# One mutation at a time: a nanobody against thialysine N-epsilon-acetyltransferase

The target is thialysine N-epsilon-acetyltransferase.

Target sequence: MASVRIREAKEGDCGDILRLIRELAEFEKLSDQVKISEEALRADGFGDNPFYHCLVAEILPAPGKLLGPCVVGYGIYYFIYSTWKGRTIYLEDIYVMPEYRGQGIGSKIIKKVAEVALDKGCSQFRLAVLDWNQRAMDLYKALGAQDLTEAEGWHFFCFQGEATRKLAGK

Starting nanobody, numbered sequentially along the chain: QVKLEESGGGLVQAGGSLRLSCAASGRTFSISNMGWFRQTPGKERELVAAIYLSSGSTHYADSVKGRFTISRDNAKSTVYLQMNSLKPEDTAVYYCAAYDYSTNKNYWGPGTQVTVSS

The two are predicted to dock like this:
């Protein structure tokens, strides 16, 4: 029986992670939005001051007649700060390949992120979900999450690169 | 198109050692793991060892743990199988396999015979 291990990503996983990032983007119908390269992912996550952290779901080979994929899911998170509640972990991405869903892999990734949050003294675990993705929203609510868009009415804004440069006077 | 070429097979006395090599060539950029399988006449092919090229993680069949070691050349899609303390039961054709995540297919080498005499 094949087993799954949730582990911290290694630099050598970046090819598989980028593949899975692209799969998630395709599922969300945003495939043309993935602009990062494998080299950028490597530099930003595995340098001296990482901008993100990554967990991977690694399939251990079962006795069988074929090889299969080795990394079948991932979660990308980073730390932010709430001036009301302090340290907060933010889950940017979570994805499991369709062929491996229904085996609790996503839940294992979420639980590991929560463990990291507690180990780092975080008081909150935040994420965002696209408005059409009712299944994900239902899952997070069942796990105890509050929908802050409904409860508090925040808007999510972004200055793209050119607008950011203009603000900085460049 | 990925091509695999095994080498290093042959005849060896029980208790002896052999080292198999598998070189991958062609479109190897999407090969994410490689491994060794073996097959005896009348039996199904069985996994012997696998290595994940990105992380270096390894896996072994119970029957070879502690005796066989899979390794890789970090610069190339080449894997090795060091087989120590060989037993007559290890006699088989050994096949190199590579998994291509872009096509979701396995590629196989032609196989190399390993014969362990008692």
């Amino acid at each position: 029986m094949a087993s799954v291990r949730i582990r911290e990503a290694k630099e050598g996983d970046c090819g598989d992670i980028l593949r899975l990032i692209r799969e998630l983007a395709e599922f969300e119908k945003l495939s043309d939005q993935v602009k990062i390269s494998e080299e950028a992912l490597r530099a930003d996550g595995f340098g001296d001051n990482p901008f993100y952290h990554c967990l991977v779901a690694e399939i251990l080979p079962a006795p069988g007649k074929l090889l299969g994929p080795c990394v079948v899911g991932y979660g990308i998170y980073y730390f932010i700060y709430s001036t009301w509640k302090g340290r907060t972990i933010y889950l940017e991405d979570i994805y499991v390949m369709p062929e491996y869903r229904g085996q609790g892999i996503g839940s294992k990734i979420i639980k590991k992120v929560a463990e990291v949050a507690l180990d780092k003294g975080c008081s909150q675990f935040r994420l965002a979900v696209l408005d059409w993705n009712q299944r994900a929203m239902d899952l997070y609510k069942a796990l105890g999450a509050q929908d802050l868009t409904e409860a508090e009415g925040w808007h999510f804004f972004c200055f793209q690169g050119e607008a950011t440069r203009k603000l900085a006077g460049k | 198109q990925v091509k695999l070429e095994e080498s290093g097979g042959g005849l060896v006395q029980a208790g002896g050692s052999l080292r198999l090599s598998c070189a991958a060539s062609g479109r190897t950029f999407s090969i994410s793991n490689m491994g060794w399988f073996r097959q005896t006449p009348g039996k199904e092919r069985e996994l012997v060892a696998a290595i994940y090229l990105s992380s270096g993680s390894t896996h072994y069949a119970d029957s070879v743990k502690g005796r066989f070691t899979i390794s890789r050349d970090n610069a190339k899609s080449t894997v090795y199988l060091q087989m120590n303390s060989l037993k007559p039961e290890d006699t088989a054709v050994y096949y190199c396999a590579a998994y291509d995540y872009s096509t979701n297919k396995n590629y196989w080498g032609p196989g190399t015979q390993v014969t362990v005499s008692s």

Nothing here has been made or tested in a laboratory; the structures and the binding outcomes are all computed predictions.

## Round 1: S55W and Y101L

Is the S55W, Y101L variant predicted to be the better binder here?

Result: No, it is predicted to be far worse, so the starting design remains the running best. Binder S55, in CDR2, rests against target R7, and binder Y101, in CDR3, lies against target R19. With both mutations in place the model settles on no reliable position for either new side chain. One possible reason is size, since tryptophan is far bulkier than serine, but the two mutations come together and neither can be blamed alone.

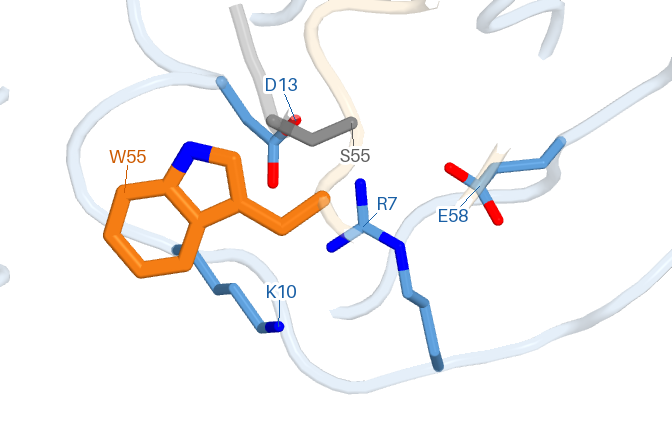
Close-up of S55W, old side chain gray and new one orange, with target residues R7, K10, D13 and E58 in blue. Here and below, any dashes link polar atoms that lie close in one sampled model; the discussion ignores those that don't recur across predictions.

## Round 2: M34V

I'm deciding whether to order the M34V variant of this binder. Does it bind the target better or worse than the running best?

Result: Better; binding is predicted to improve, and M34V is carried forward. Position 34 is in CDR1, and both the old methionine and the new valine only graze target L67. The modelled changes are in the neighbours: binder N33 moves its packing from L67 to C70, A50 now rests on P61, and Y52 hydrogen-bonds to D13 while giving up P61 and the backbone of I59. These mixed shifts don't clearly explain the gain.

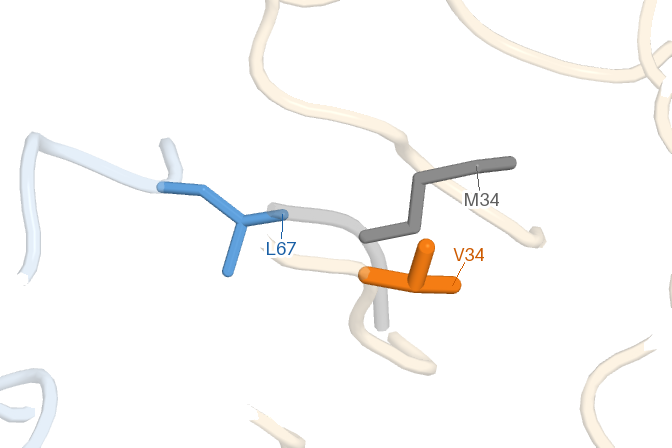
Close-up of M34V, with target residue L67 in blue.

## Round 3: A97G and A98L

What is the expected affinity change for the A97G, A98L variant?

Result: A large decrease is predicted, and the running best stays as it was. Both positions are in CDR3. Binder A97 packs against target L67, while A98 makes only slight contact with the same leucine. The variant has no dependable modelled placement at either position. Glycine has no side chain with which to replace A97's packing, which may matter, but the pair is not separated here, so the part played by A98L is unknown.

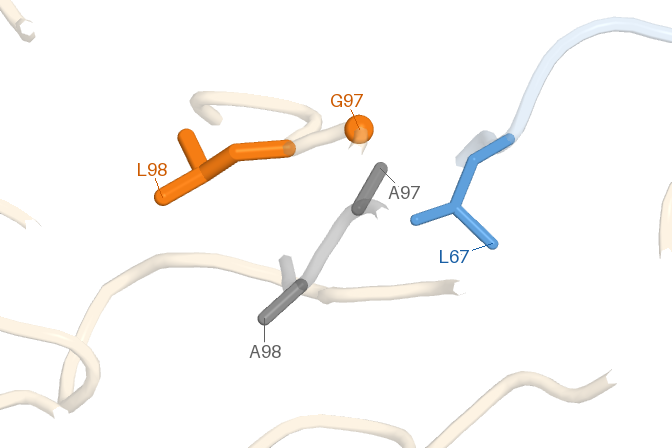
Close-up of A97G and A98L, with target residue L67 in blue.

## Round 4: Y101R

Relative to the running best, is the Y101R variant a tighter or a looser binder of the target?

Result: Looser, by prediction; the mutation is not kept. In the running best, Y101 of CDR3 packs on target G15 and D16 and hydrogen-bonds to E38. The modelled R101 loses all of that and lies against target R19 instead. Two positive charges side by side should repel, a likely reason for the loss. Elsewhere, binder F37 gives up K65 and L66, and N33 gives up C70, while Y52 regains P61 and the backbone of I59.

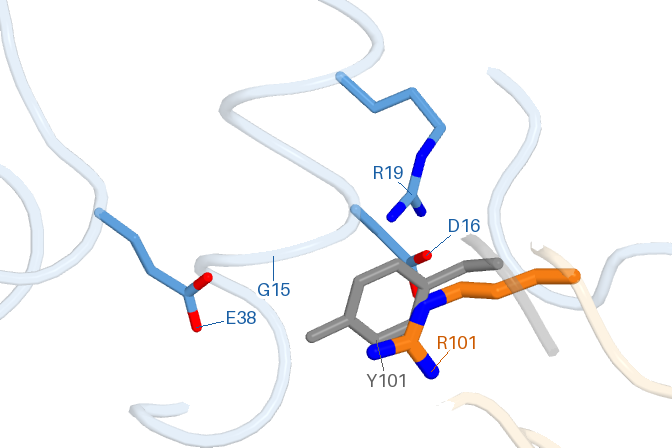
Close-up of Y101R, with target residues G15, D16, R19 and E38 in blue.

## Round 5: Y52F and N106H

Does the Y52F, N106H variant represent an improvement in binding to the target?

Result: No, a large regression is predicted, and the running best is unchanged. Binder Y52, in CDR2, hydrogen-bonds to target D13 and D16 and packs on E58, C70 and V71. Binder N106, in CDR3, packs on L66 and L67 and hydrogen-bonds to the backbone of L67. Neither replacement gets a trustworthy position in the model. Phenylalanine lacks the hydroxyl that tyrosine uses for hydrogen bonding, yet whether that loss or N106H matters more can't be told from this round.

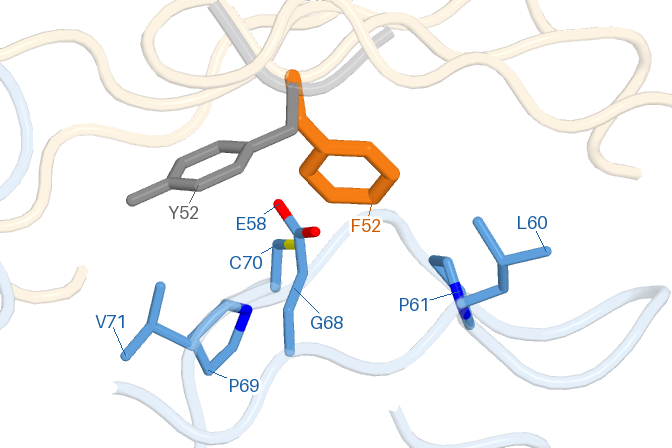
Close-up of Y52F, with target residues E58, L60, P61, G68, P69, C70 and V71 in blue.

## Round 6: N33L

Is N33L harmful or helpful to the complex with the target?

Result: Harmful, and strongly so by prediction; N33 stays. This CDR1 asparagine hydrogen-bonds to the backbone of target G68 and packs on C70. The model offers no firm placement for L33, so its contacts can't be listed. Leucine is greasy and cannot make the side-chain hydrogen bond that asparagine makes, which is the likeliest reason for the drop.

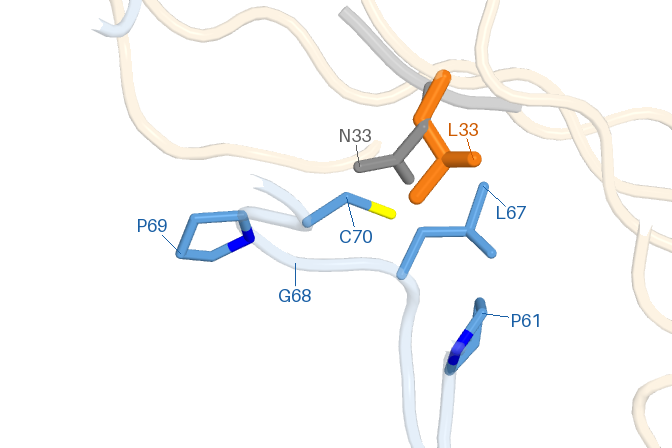
Close-up of N33L, with target residues P61, L67, G68, P69 and C70 in blue.

## Round 7: Y52I

Is the Y52I variant predicted to be the better binder here?

Result: Yes, it is predicted to be better, and Y52I joins the running best. The CDR2 tyrosine gives up its hydrogen bonds to target D13 and D16 and its packing on V71. The smaller I52 still packs on E58 and C70. Nearby, binder S54 gains a hydrogen bond to target R7, and S55 now rests on R7 as well. A compact, greasy side chain may simply suit this spot better than a large one with a hydroxyl.

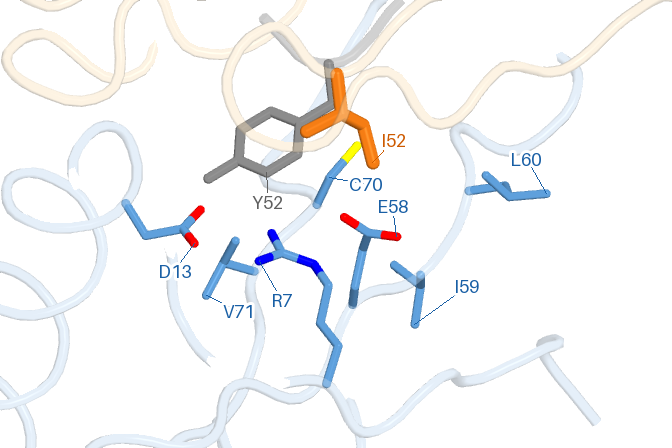
Close-up of Y52I, with target residues R7, D13, E58, I59, L60, C70 and V71 in blue.

## Round 8: I52H

I'm deciding whether to order the I52H variant of this binder. Does it bind the target better or worse than the running best?

Result: Worse; binding is predicted to drop sharply, and I52 is retained. The CDR2 isoleucine packs on target E58 and C70, whereas H52 keeps only C70. Binder S54 and S55 both lose R7, and A50 loses P61; Y101 picks up R19. Histidine is more polar than isoleucine, which may make it a poorer partner here.

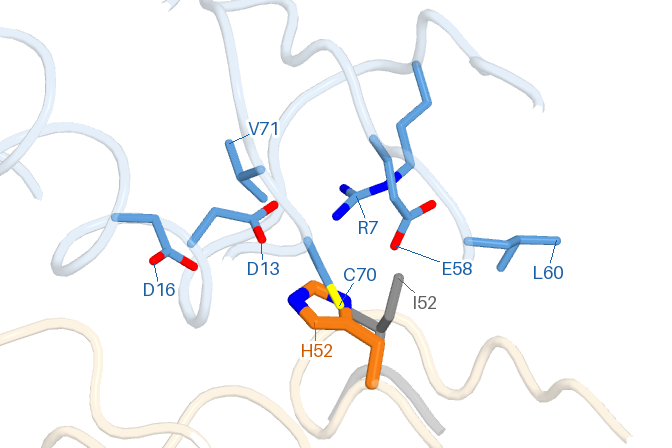
Close-up of I52H, with target residues R7, D13, D16, E58, L60, C70 and V71 in blue.

## Round 9: N106H

What is the expected affinity change for the N106H variant?

Result: A decrease is predicted, so N106 stays. This time the CDR3 mutation is tried alone. N106 packs on target L66 and L67 and hydrogen-bonds to the backbone of L67; H106 keeps only the packing on L66. Binder F37 also loses K65 and L66, and E44 no longer packs on K65. The missing hydrogen bond is a plausible cause.

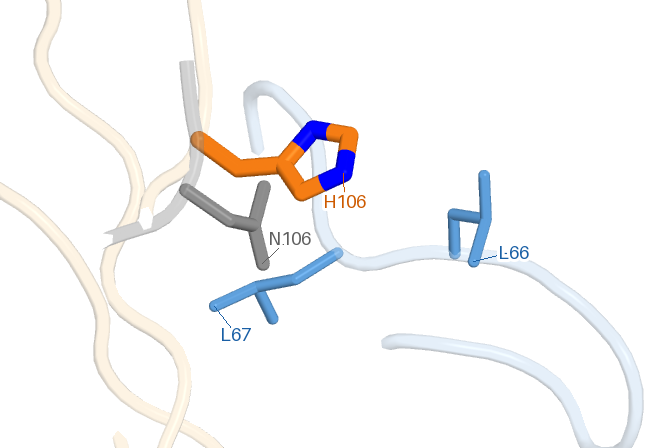
Close-up of N106H, with target residues L66 and L67 in blue.

## Round 10: S57L

Relative to the running best, is the S57L variant a tighter or a looser binder of the target?

Result: Looser, according to the prediction, and the running best stands. Binder S57, in CDR2, hydrogen-bonds to target R5 and E58. L57 packs on E58 and L60 instead. Leucine can't hydrogen-bond through its side chain, so two charged target residues probably lose a suitable partner. New hydrogen bonds from S32 to D16 and from Y99 to R19 appear in the model, but they evidently don't make up the difference.

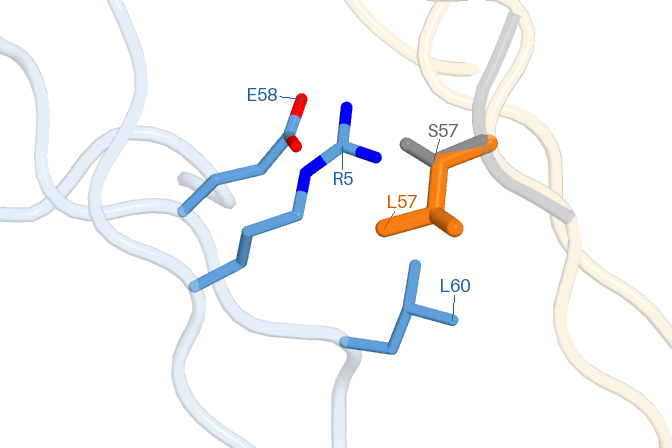
Close-up of S57L, with target residues R5, E58 and L60 in blue.

## Round 11: N106Y

Does the N106Y variant represent an improvement in binding to the target?

Result: No, a regression is predicted, and N106 is kept again. Y106 still packs on target L67 but loses both L66 and the hydrogen bond to the backbone of L67. Binder E44 also loses its salt bridge with K65. As with histidine at this CDR3 position, a larger ring fails to replace the asparagine's hydrogen bond, which may be what costs affinity.

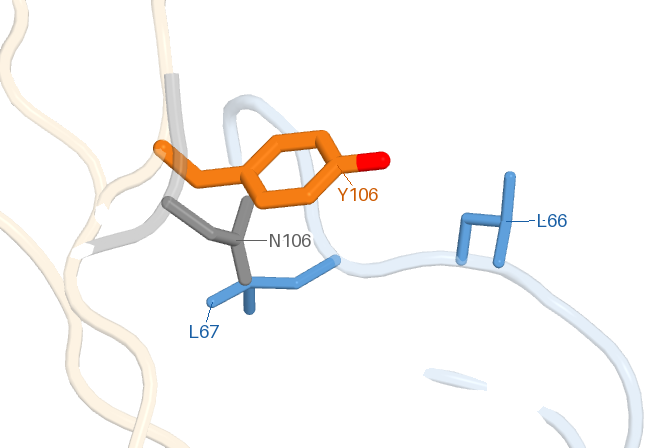
Close-up of N106Y, with target residues L66 and L67 in blue.

## Round 12: A98W

Is A98W harmful or helpful to the complex with the target?

Result: Neither; it is predicted to be roughly neutral, and the running best is left unchanged. A98 sits in CDR3 at the edge of the contact, just brushing target L67, and W98 does no more than that despite its size. The one modelled gain is elsewhere, where binder W108 comes to rest on L66. With so little contact at position 98, a small effect is unsurprising.

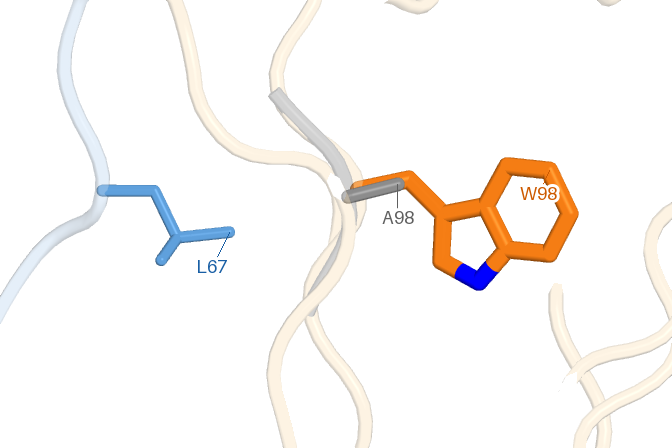
Close-up of A98W, with target residue L67 in blue.

## Round 13: G35Y

Is the G35Y variant predicted to be the better binder here?

Result: No, it is predicted to be worse, and G35 stays. This CDR1 glycine hardly meets target L67. Y35 gains a good deal: packing on P61 and L67 and a hydrogen bond to the backbone of G68. Yet binder F37 loses L66, and E44 loses its packing and salt bridge with K65. A bulky ring in place of a bare glycine may disturb these neighbours, so new contacts alone don't guarantee a better design.

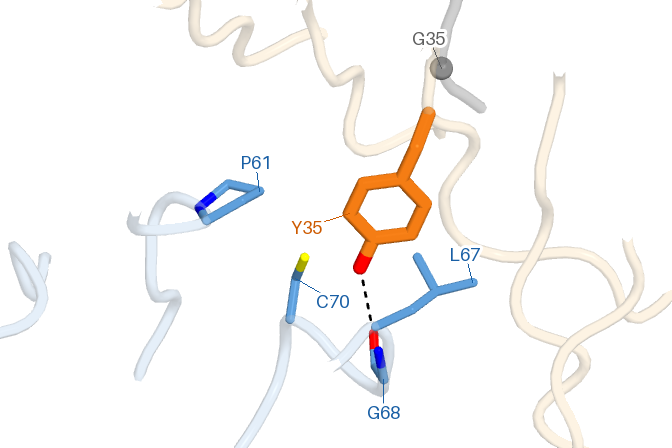
Close-up of G35Y, with target residues P61, L67, G68 and C70 in blue.

## Round 14: Y101R and S102Y

I'm deciding whether to order the Y101R, S102Y variant of this binder. Does it bind the target better or worse than the running best?

Result: Better; binding is predicted to improve, and both mutations are carried forward. In CDR3, Y101 packs on target G15 and D16 and hydrogen-bonds to E38, while S102 has no steady contact. Now R101 packs on G15 and D16 and forms a salt bridge with D16, and Y102 takes over the hydrogen bond to E38. Opposite charges meeting at D16 may help, in contrast to the R101 of round 4, which lay against R19. The credit still belongs to the pair, since S102Y is never tried alone.

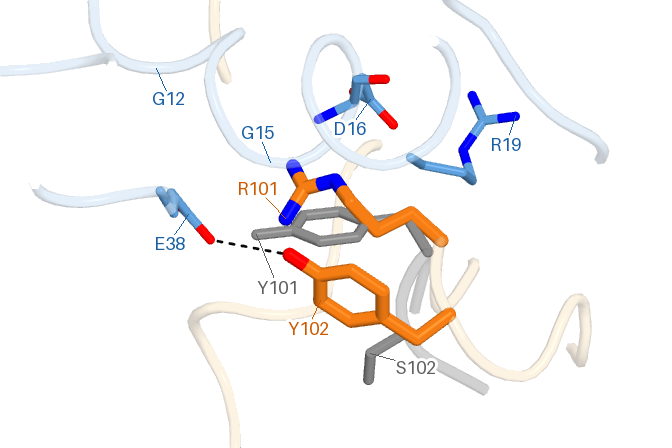
Close-up of Y101R and S102Y, with target residues G12, G15, D16, R19 and E38 in blue.

## Round 15: S55D

What is the expected affinity change for the S55D variant?

Result: A large decrease is predicted; S55 remains. In the running best, this CDR2 serine packs on target R7 and K10 and hydrogen-bonds to E58. D55 has no position the model can vouch for. Its negative charge may be unwelcome beside E58, although R7 and K10 should attract it, so the contacts leave the result only partly explained.

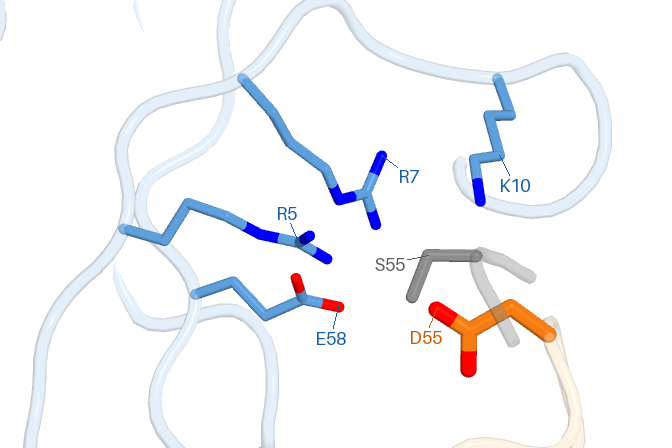
Close-up of S55D, with target residues R5, R7, K10 and E58 in blue.

## Round 16: S55G and T58K

Relative to the running best, is the S55G, T58K variant a tighter or a looser binder of the target?

Result: Much looser, by prediction, so neither mutation is kept. Both lie in CDR2. G55 is left with only faint contact with target R5, R7, K10 and E58, and position 58 has just a marginal touch on L60 before and after. Glycine has no side chain to hydrogen-bond with E58, a likely contributor, though T58K came along and its share is not isolated.

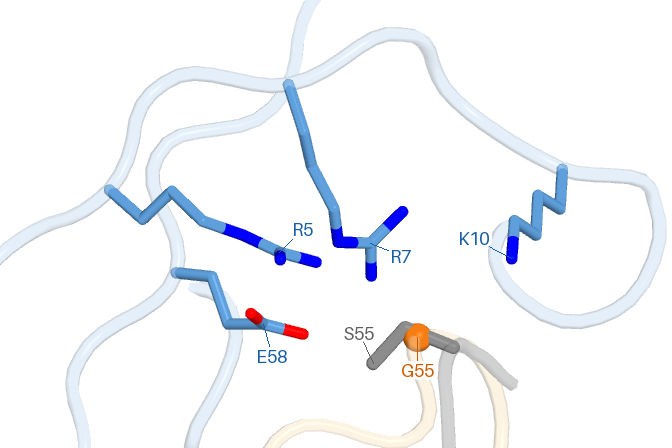
Close-up of S55G, with target residues R5, R7, K10 and E58 in blue.

## Round 17: S55E

Does the S55E variant represent an improvement in binding to the target?

Result: No, a large regression is predicted, and S55 holds its place. E55 carries the same charge as D55 on a longer side chain, and again the model can't place it with confidence. Repulsion from target E58 is again possible, but with R7 and K10 close by, the contacts don't settle the matter.

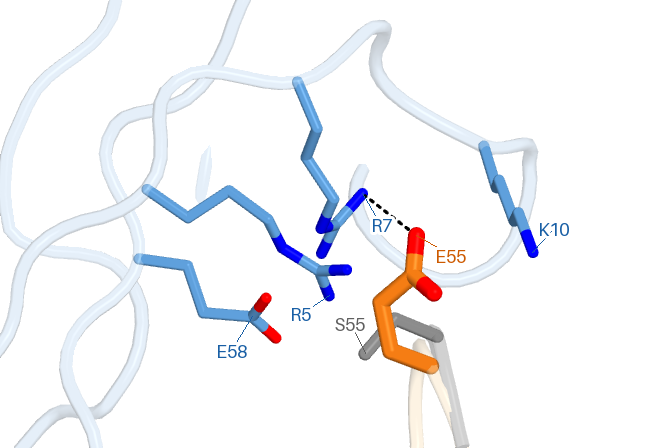
Close-up of S55E, with target residues R5, R7, K10 and E58 in blue.

## Round 18: S57R and R101V

Is the S57R, R101V pair harmful or helpful to the complex with the target?

Result: Neither; the prediction is roughly neutral, and the running best stays. In CDR2, R57 forms a salt bridge with target E58 and reaches S3 and L60, but it also sits near the like-charged R5. In CDR3, V101 still packs on G15 and D16 but loses the salt bridge with D16. Charge gained at one site and lost at the other may roughly cancel, though the two effects aren't separated.

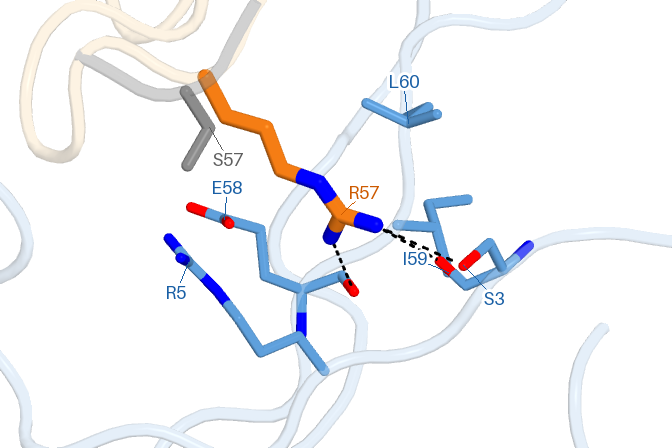
Close-up of S57R, with target residues S3, R5, E58, I59 and L60 in blue.

## The final design

The overall best is the design from round 14, carrying M34V, Y52I, Y101R and S102Y. It is predicted to bind far better than the start, with moderate confidence in its modelled interface.

Final sequence: QVKLEESGGGLVQAGGSLRLSCAASGRTFSISNVGWFRQTPGKERELVAAIILSSGSTHYADSVKGRFTISRDNAKSTVYLQMNSLKPEDTAVYYCAAYDRYTNKNYWGPGTQVTVSS

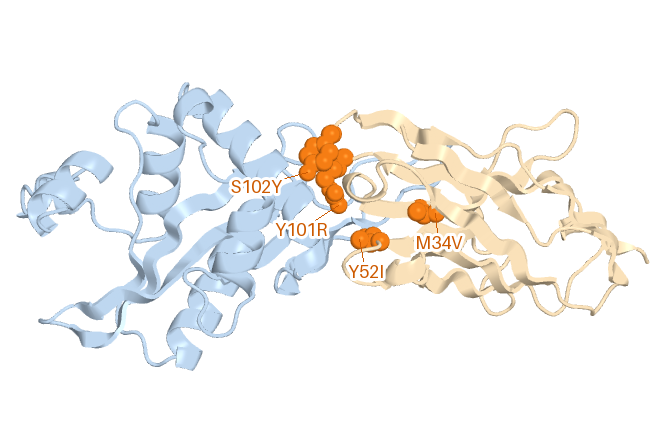
The whole final complex, target pale blue and binder pale orange, with the side chains that differ from the start as orange spheres.

## What this target wants from a binder

The predictions favor small, polar side chains in CDR2 facing the target's charged R5, R7, K10 and E58. Serine at 55 is the clearest case: every variant that changes it is predicted to be far worse, whether the newcomer is large, acidic or absent, although W and G were each tried with a partner. At 57, serine beats leucine; arginine is tolerated only in a pair that came out even.

At 52, beside E58 and C70, they favor a compact, greasy isoleucine over tyrosine or histidine. Phenylalanine was tried only alongside N106H, so its own effect is open.

Asparagine is favored at 33 and 106, where its side chain hydrogen-bonds to the backbone of the target's G68 and L67. Avoid leucine at 33, and histidine or tyrosine at 106.

Near D16 and E38, R101 together with Y102 is favored. Arginine at 101 without that tyrosine was predicted worse in an earlier background, so treat the two as a unit.

Position 34 prefers valine to methionine for reasons the contacts don't show. Keep glycine at 35, and expect little from tryptophan at 98. Finally, watch framework residues F37 and E44, which meet the target's K65 to L67 stretch: several weaker variants lose part of that contact, even while gaining others.